# Substitutions in a minibinder directed at a Streptomyces DUF4873 protein

An arginine projecting from a β-strand was the most distinctive residue of the site on the target, a DUF4873 domain-containing protein from Streptomyces. The binder was a helical protein of 88 residues.

Target sequence: MSNYQGPATLIAGGAQIEVVATLSGGRSGPGSEWGGSVQTDSAAQDLCSSMNNNEVKLRLPDGREGDVVATSTAIGSGRLKVSGRGPMPF

Starting binder: SNYYIDNLRDAVKERDATSIGFAINRAYDYVEENGAKGNLSKLEESALYDAIGYSYLVRSGLEEKHSKILIRLAKFAYKVARKIAAAA

Backbone model:
């Protein structure tokens, strides 16, 4: 079981959004499984809309990136659940 | 008492930043899901956000490098709690 908790940058289209990520990944079947949540301090920010329209990456402070998709339908929330696609970057 | 508030309290008592972070995430998932479904009273919902806020504040003292953003998240959660309580 690996985890990462701390600041990250959500990269969606031309936007870079500062978030606090709570991520984990662990015991895997075929392929890697990882995910968690990202949180900002603004209820007005629409993270879900940004993720639906673009290829989305989560960049960690050391520069490593992982691909993510939204797995929640919360709109207008500053918090979003995410699922990783491809290699776990932590 | 609420299981998720108790879980936050236990994690805070341990003063382990990783445990607090996971407890926050579980409590946030719970309150968002059950608030949207109408399964929580306004007082219960407010209490959950208040506990989340306090947990972020404690976490901010444990992770000094990231304390600024963690304090901002604590303030946001407290603001949500107060807004919900005022609507009750």
């Amino acid at each position: 079981m690996s985890n990462y908790q701390g600041p990250a940058t959500l990269i969606a289209g031309g936007a870079q959004i500062e978030v606090v990520a709570t991520l984990s990944g662990g015991r895997s079947g075929p392929g890697s499984e990882w995910g968690g949540s990202v949180q900002t301090d603004s209820a007005a920010q629409d993270l879900c809309s940004s993720m639906n329209n673009n290829e989305v990456k989560l960049r960690l402070p050391d520069g490593r990136e992982g691909d993510v998709v939204a797995t929640s339908t919360a709109i207008g929330s500053g918090r979003l659940k995410v699922s990783g696609r491809g290699p776990m970057p932590f | 008492s609420n299981y998720y508030i108790d879980n936050l309290r236990d994690a805070v008592k341990e003063r382990d930043a990783t445990s607090i972070g996971f407890a926050i995430n579980r409590a946030y998932d719970y309150v968002e899901e059950n608030g949207a479904k109408g399964n929580l009273s306004k007082l219960e919902e407010s209490a959950l956000y208040d506990a989340i806020g306090y947990s972020y504040l404690v976490r901010s003292g444990l992770e000094e490098k990231h304390s600024k953003i963690l304090i901002r998240l604590a303030k946001f959660a407290y603001k949500v709690a107060r807004k919900i309580a005022a609507a009750a």

Initially, Asn25, Tyr28, Asp29 and Glu32 of binder helix 2 surrounded that arginine, Arg79, while helix 4 lay across target Glu18, Val20 and Asp41. All structures were predicted, and each effect came from comparing computed interfaces rather than from measurement. Every design was made from, and compared with, the best one so far, called the parent sequence.

## 1. Asp29Glu

The predicted consequence of Asp29Glu for complex formation was a gain. On helix 2, the aspartate had paired with target Arg79 and Lys81, whereas the longer glutamate paired only with Arg79. A backbone hydrogen bond to target Gln5 shifted from binder Thr18 to Gly21. These contacts did not readily explain the gain, but the substitution was carried forward.

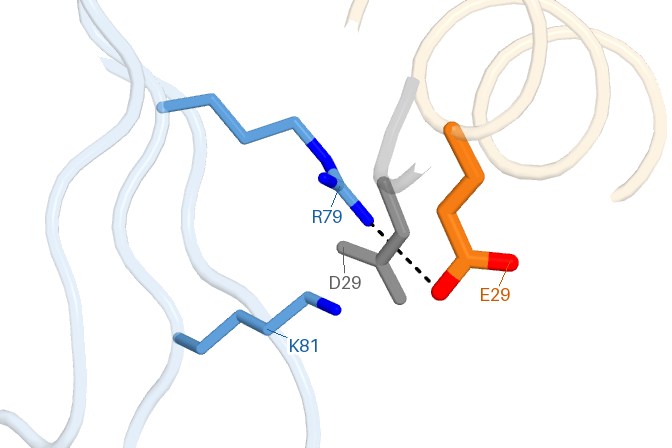
Asp29Glu beside target Arg79 and Lys81, with the old side chain gray, the new one orange and target residues blue. Throughout, dashed lines are the polar contacts of just the one model drawn; the text follows the consensus of the predictions, so the two can differ.

## 2. Glu32Ile

The model suggested that Glu32Ile left affinity far lower than before. This helix 2 glutamate had formed a salt bridge with target Arg79 and a hydrogen bond with Ser77. Isoleucine can make neither, which may explain why the design could not be placed reliably on the target.

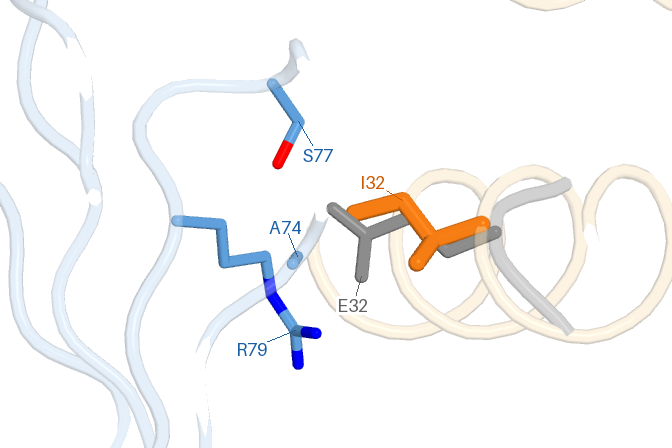
Glu32Ile overlaid on the parent pose, near target Ala74, Ser77 and Arg79.

## 3. Tyr28Arg

Bearing Tyr28Arg, the binder was predicted to bind much less strongly. The helix 2 tyrosine had rested against target Gln39 and Arg79, and no dependable complex emerged without it. Exchanging an aromatic ring for a positive charge beside Arg79 plausibly cost packing and added repulsion.

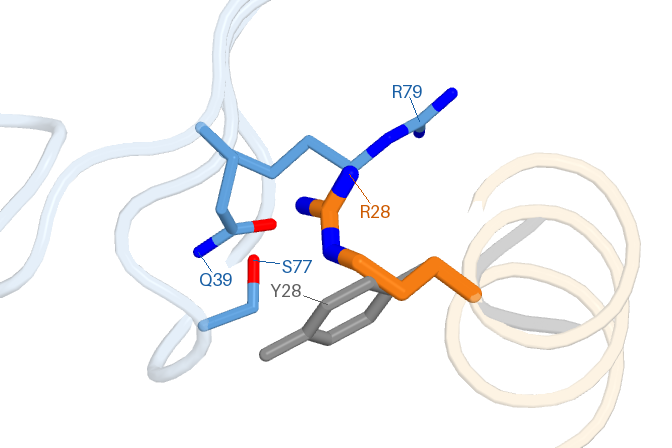
Tyr28Arg overlaid on the parent pose, near target Gln39, Ser77 and Arg79.

## 4. Phe76Ala

Relative to the parent sequence, Phe76Ala was computed to bind far worse. The phenylalanine had reached from helix 4 to target Asp41 and Ser77. The alanine design had no well-defined binding mode, perhaps because a methyl group could not fill that space.

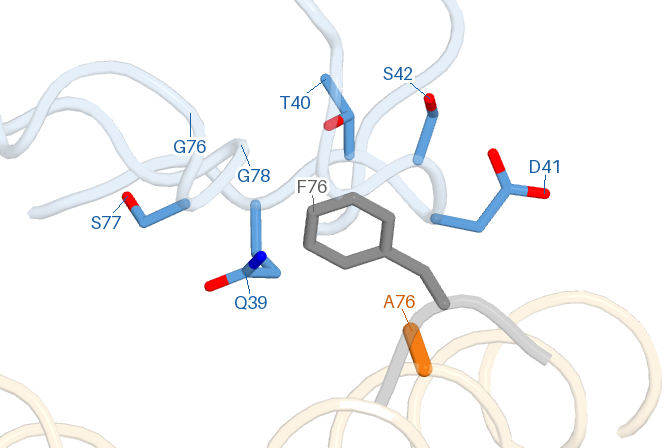
Phe76Ala among target residues including Asp41 and Ser77.

## 5. Thr18Phe

Thr18Phe likely disfavored complex formation, by a wide predicted margin. The helix 2 threonine had only grazed target Gln5, so there was little contact to lose. The bulky ring may have obstructed the approach, although the design's placement was too uncertain to tell.

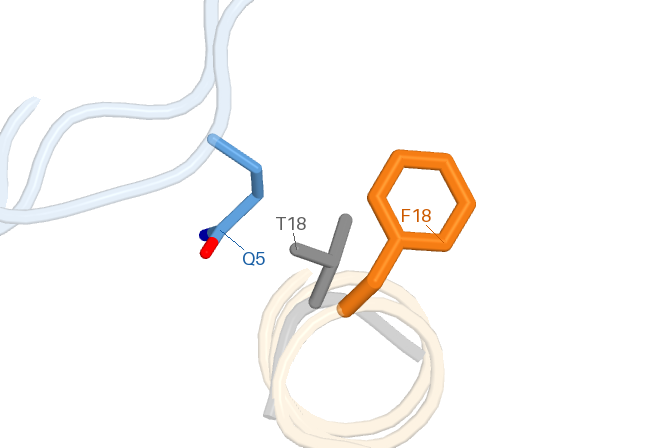
Thr18Phe superimposed on the parent pose, beside target Gln5.

## 6. Glu32Leu

Glu32Leu was expected to weaken binding greatly. Leucine removed the carboxylate that had engaged target Arg79 and Ser77, and no convincing complex was obtained. The similar result with isoleucine suggested that the problem was lost charge and hydrogen bonding, whatever the branching of the side chain.

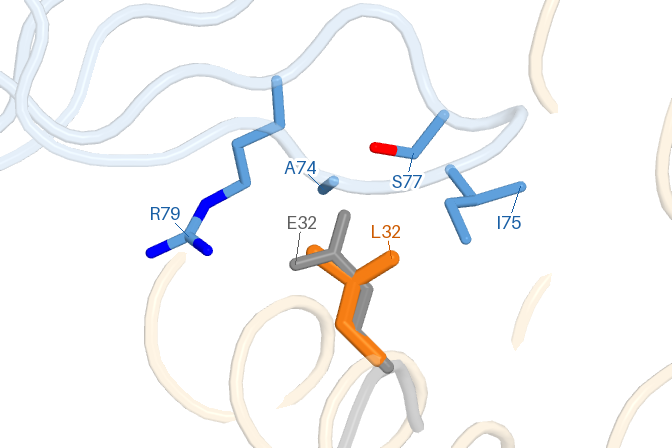
Glu32Leu superimposed on the parent pose, near target Ala74, Ile75, Ser77 and Arg79.

## 7. Leu70Phe

For Leu70Phe, the computed effect on complex formation was a gain. The helix 4 leucine had scarcely reached target Val20, whereas phenylalanine lay against both Pro7 and Val20. The larger ring probably buried more of this nonpolar patch. It joined Glu29 in the parent sequence.

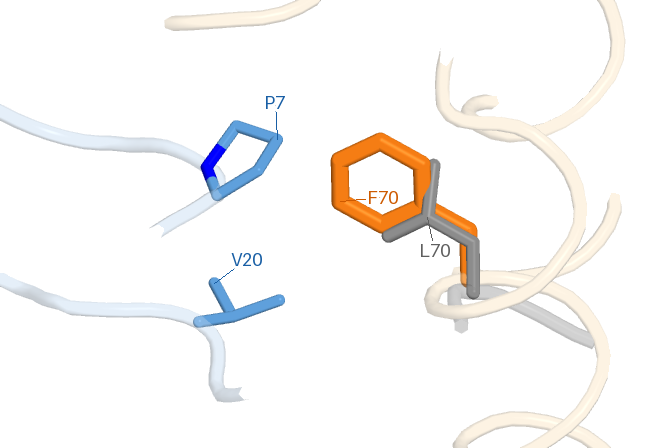
Leu70Phe with target Pro7 and Val20.

## 8. Ile24Arg + Glu29Asp

Modelling indicated that Ile24Arg + Glu29Asp left affinity higher than before. On helix 2, Ile24 had made no consistent target contact, and arginine only brushed target Gln5 and Val20. Binder Glu29, which in this parent paired with target Lys81 alone, reverted to an aspartate bridging Arg79 and Lys81.

Elsewhere, binder Tyr28 gained a hydrogen bond to target Gln39, and binder Glu32 lost its bond to target Ser77. Neither substitution could be credited separately, particularly as glutamate had been preferred in design 1. Both were carried forward.

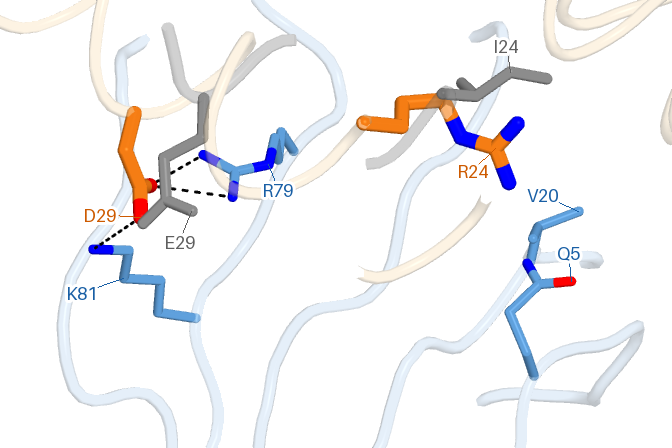
Ile24Arg + Glu29Asp with target Gln5, Val20, Arg79 and Lys81.

## 9. Ile69Arg

With Ile69Arg, the binder was predicted to bind less strongly. The helix 4 isoleucine had leaned on target Glu18 and Val20. Arginine kept those contacts, reached Pro7, formed a salt bridge with Glu18 and hydrogen-bonded to the target backbone at Ala8 and Val19, while binder His66 lost touch with target Pro61. The cost of desolvating and ordering a flexible, charged side chain may have outweighed the new bonds.

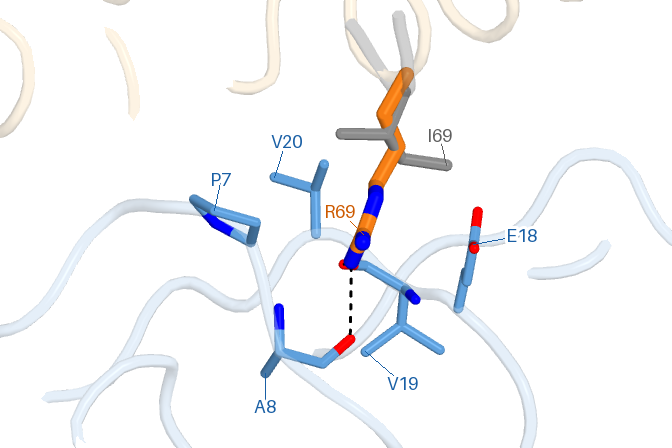
Ile69Arg with target Pro7, Ala8, Glu18, Val19 and Val20.

## 10. Gly21Asn

Compared with the parent sequence, Gly21Asn bound far worse in the model. The helix 2 glycine had just skimmed target Gln5 and Thr22, whereas asparagine pressed against the former and hydrogen-bonded to the latter. However, binder Thr18, Phe22 and Phe70 lost contact with target Asn3, Ser24 and Gly6, respectively. A side chain here may have disturbed the seating of the helix.

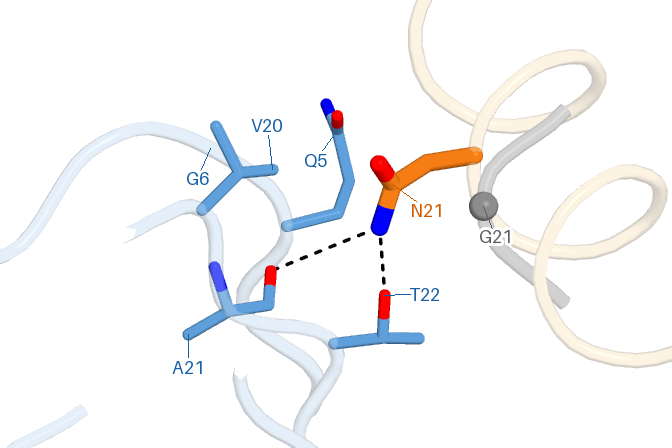
Gly21Asn among target residues including Gln5 and Thr22.

## 11. Tyr56Trp + Arg59Gln

Tyr56Trp + Arg59Gln likely disfavored complex formation, according to the prediction. On helix 3, tryptophan settled against target Val20 and Gln39, which tyrosine had hardly reached. Glutamine retained the arginine's hydrogen bond to the side chain of target Gln5 but not to its backbone. Binder Glu63, His66 and Phe70 also lost some packing. The loss could not be assigned to either substitution.

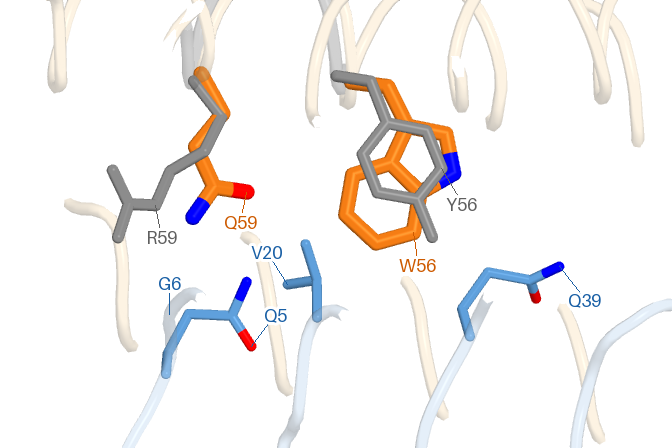
Tyr56Trp + Arg59Gln with target Gln5, Gly6, Val20 and Gln39.

## 12. Phe22Tyr + Tyr28Trp

The expectation for Phe22Tyr + Tyr28Trp was much weaker binding. On helix 2, Tyr22 preserved the ring's contacts with target Asn3, Thr22 and Ser24 and added a hydrogen bond to the backbone of Leu23. Binder Trp28 still covered target Gln39 and Arg79 but lacked the hydrogen bond to Gln39. These modest changes did not account for so large a loss, and neither substitution was tested alone.

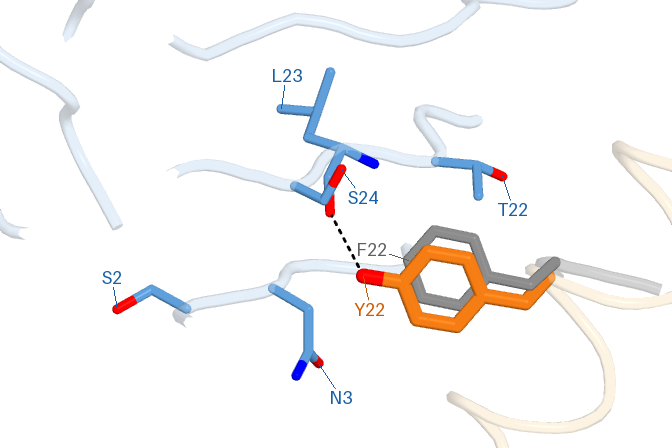
Phe22Tyr among target residues including Asn3, Thr22, Leu23 and Ser24.

## 13. Phe22Thr

Phe22Thr made essentially no difference to predicted complex formation. Threonine gave up the ring's packing against target Asn3, Thr22 and Ser24, keeping only a marginal contact with target Thr22, which binder Asn25 no longer leaned on. That packing apparently contributed little net benefit. The parent sequence was retained.

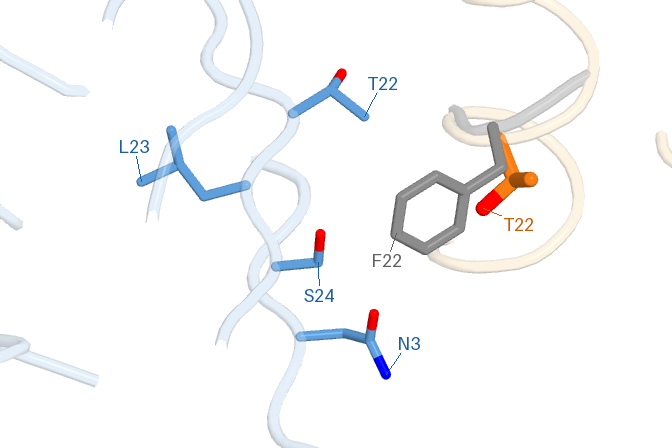
Binder Phe22Thr with target Asn3, Thr22, Leu23 and Ser24.

## 14. Asp29Trp

The model suggested that Asp29Trp left affinity far lower. The aspartate had paired with target Arg79 and Lys81, and the tryptophan design found no reliable position on the target. As both acidic residues had been workable here, lost charge, added bulk or both were probably responsible.

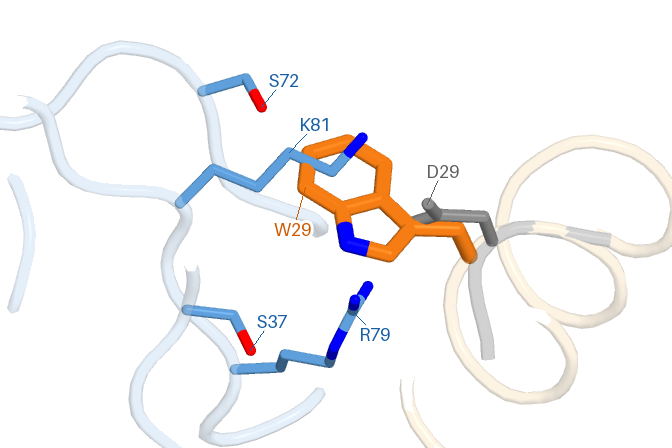
Asp29Trp overlaid on the parent pose, near target Ser37, Ser72, Arg79 and Lys81.

## 15. Gly21Tyr + Arg72Lys

Carrying Gly21Tyr + Arg72Lys, the binder was computed to bind much less strongly. Binder Gly21 had sat close to target Gln5 and Thr22, and Arg72 on helix 4 had formed salt bridges with target Glu18 and Asp41. The new complex was too uncertain to interpret. Crowding at position 21 would agree with design 10, but the shorter lysine might also have bridged the acids less well.

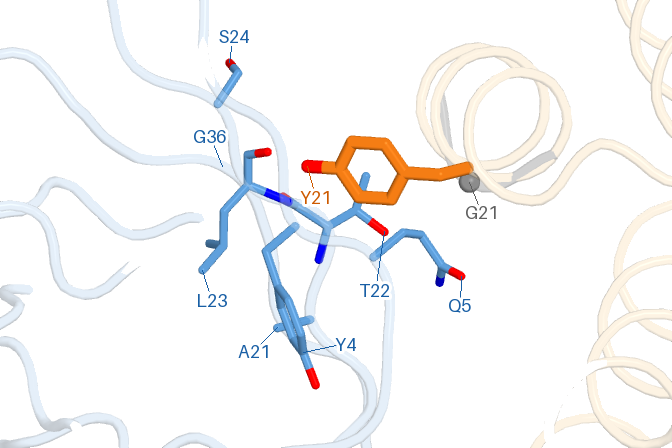
Gly21Tyr overlaid on the parent pose, among target residues including Gln5, Thr22 and Ser24.

## 16. Arg24His + Asn25His

Against the parent sequence, Arg24His + Asn25His was predicted to bind far worse. On helix 2, His24 lost the arginine's light contact with target Gln5 and Val20. Binder His25 kept the asparagine's contacts with target Thr22 and Arg79 but not its hydrogen bond to Ser37. Further losses at binder Thr18, Phe22 and Arg59 suggested a wider disturbance, which could have come from either substitution.

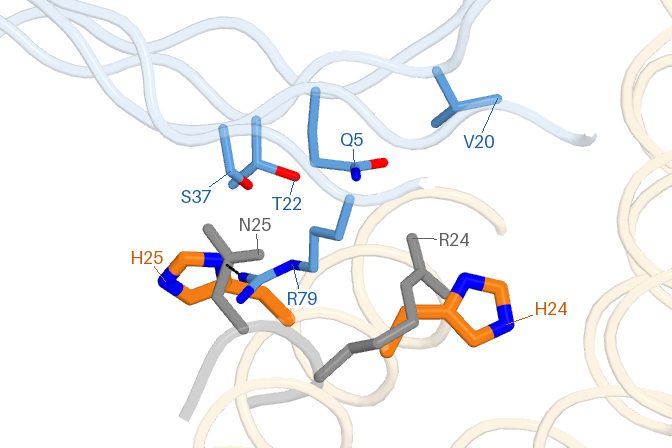
Arg24His + Asn25His with target Gln5, Val20, Thr22, Ser37 and Arg79.

## Final design and target preferences

Design 8 ranked highest, with predicted binding far better than that of the starting binder. Because position 29 had reverted to aspartate, it differed from the start only by Ile24Arg + Leu70Phe.

Final binder: SNYYIDNLRDAVKERDATSIGFARNRAYDYVEENGAKGNLSKLEESALYDAIGYSYLVRSGLEEKHSKIFIRLAKFAYKVARKIAAAA

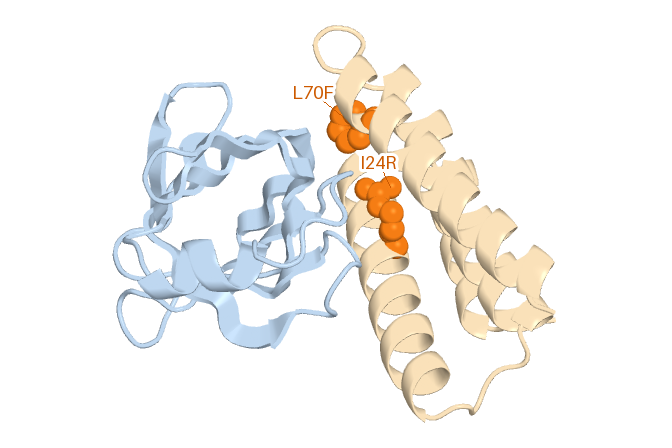
The final complex, with the target pale blue, the binder pale orange and the side chains of Ile24Arg + Leu70Phe as orange spheres.

The predictions favored acidic residues at binder positions 29 and 32, facing the basic patch of target Arg79 and Lys81, with binder Asn25 and Tyr28 supplying hydrogen bonds and packing alongside. On helix 4, they favored hydrophobic Ile69 and Phe70 around target Val20, and a large ring at position 76. Binder Arg59, Arg72 and Leu73 also lined the interface, although their individual contributions were not isolated, and position 22 tolerated threonine.

The predictions argued against hydrophobic replacements for the acids, arginine at binder positions 28 or 69, and added bulk at 18 or 21. Extra hydrogen bonds or salt bridges did not by themselves signal a better design.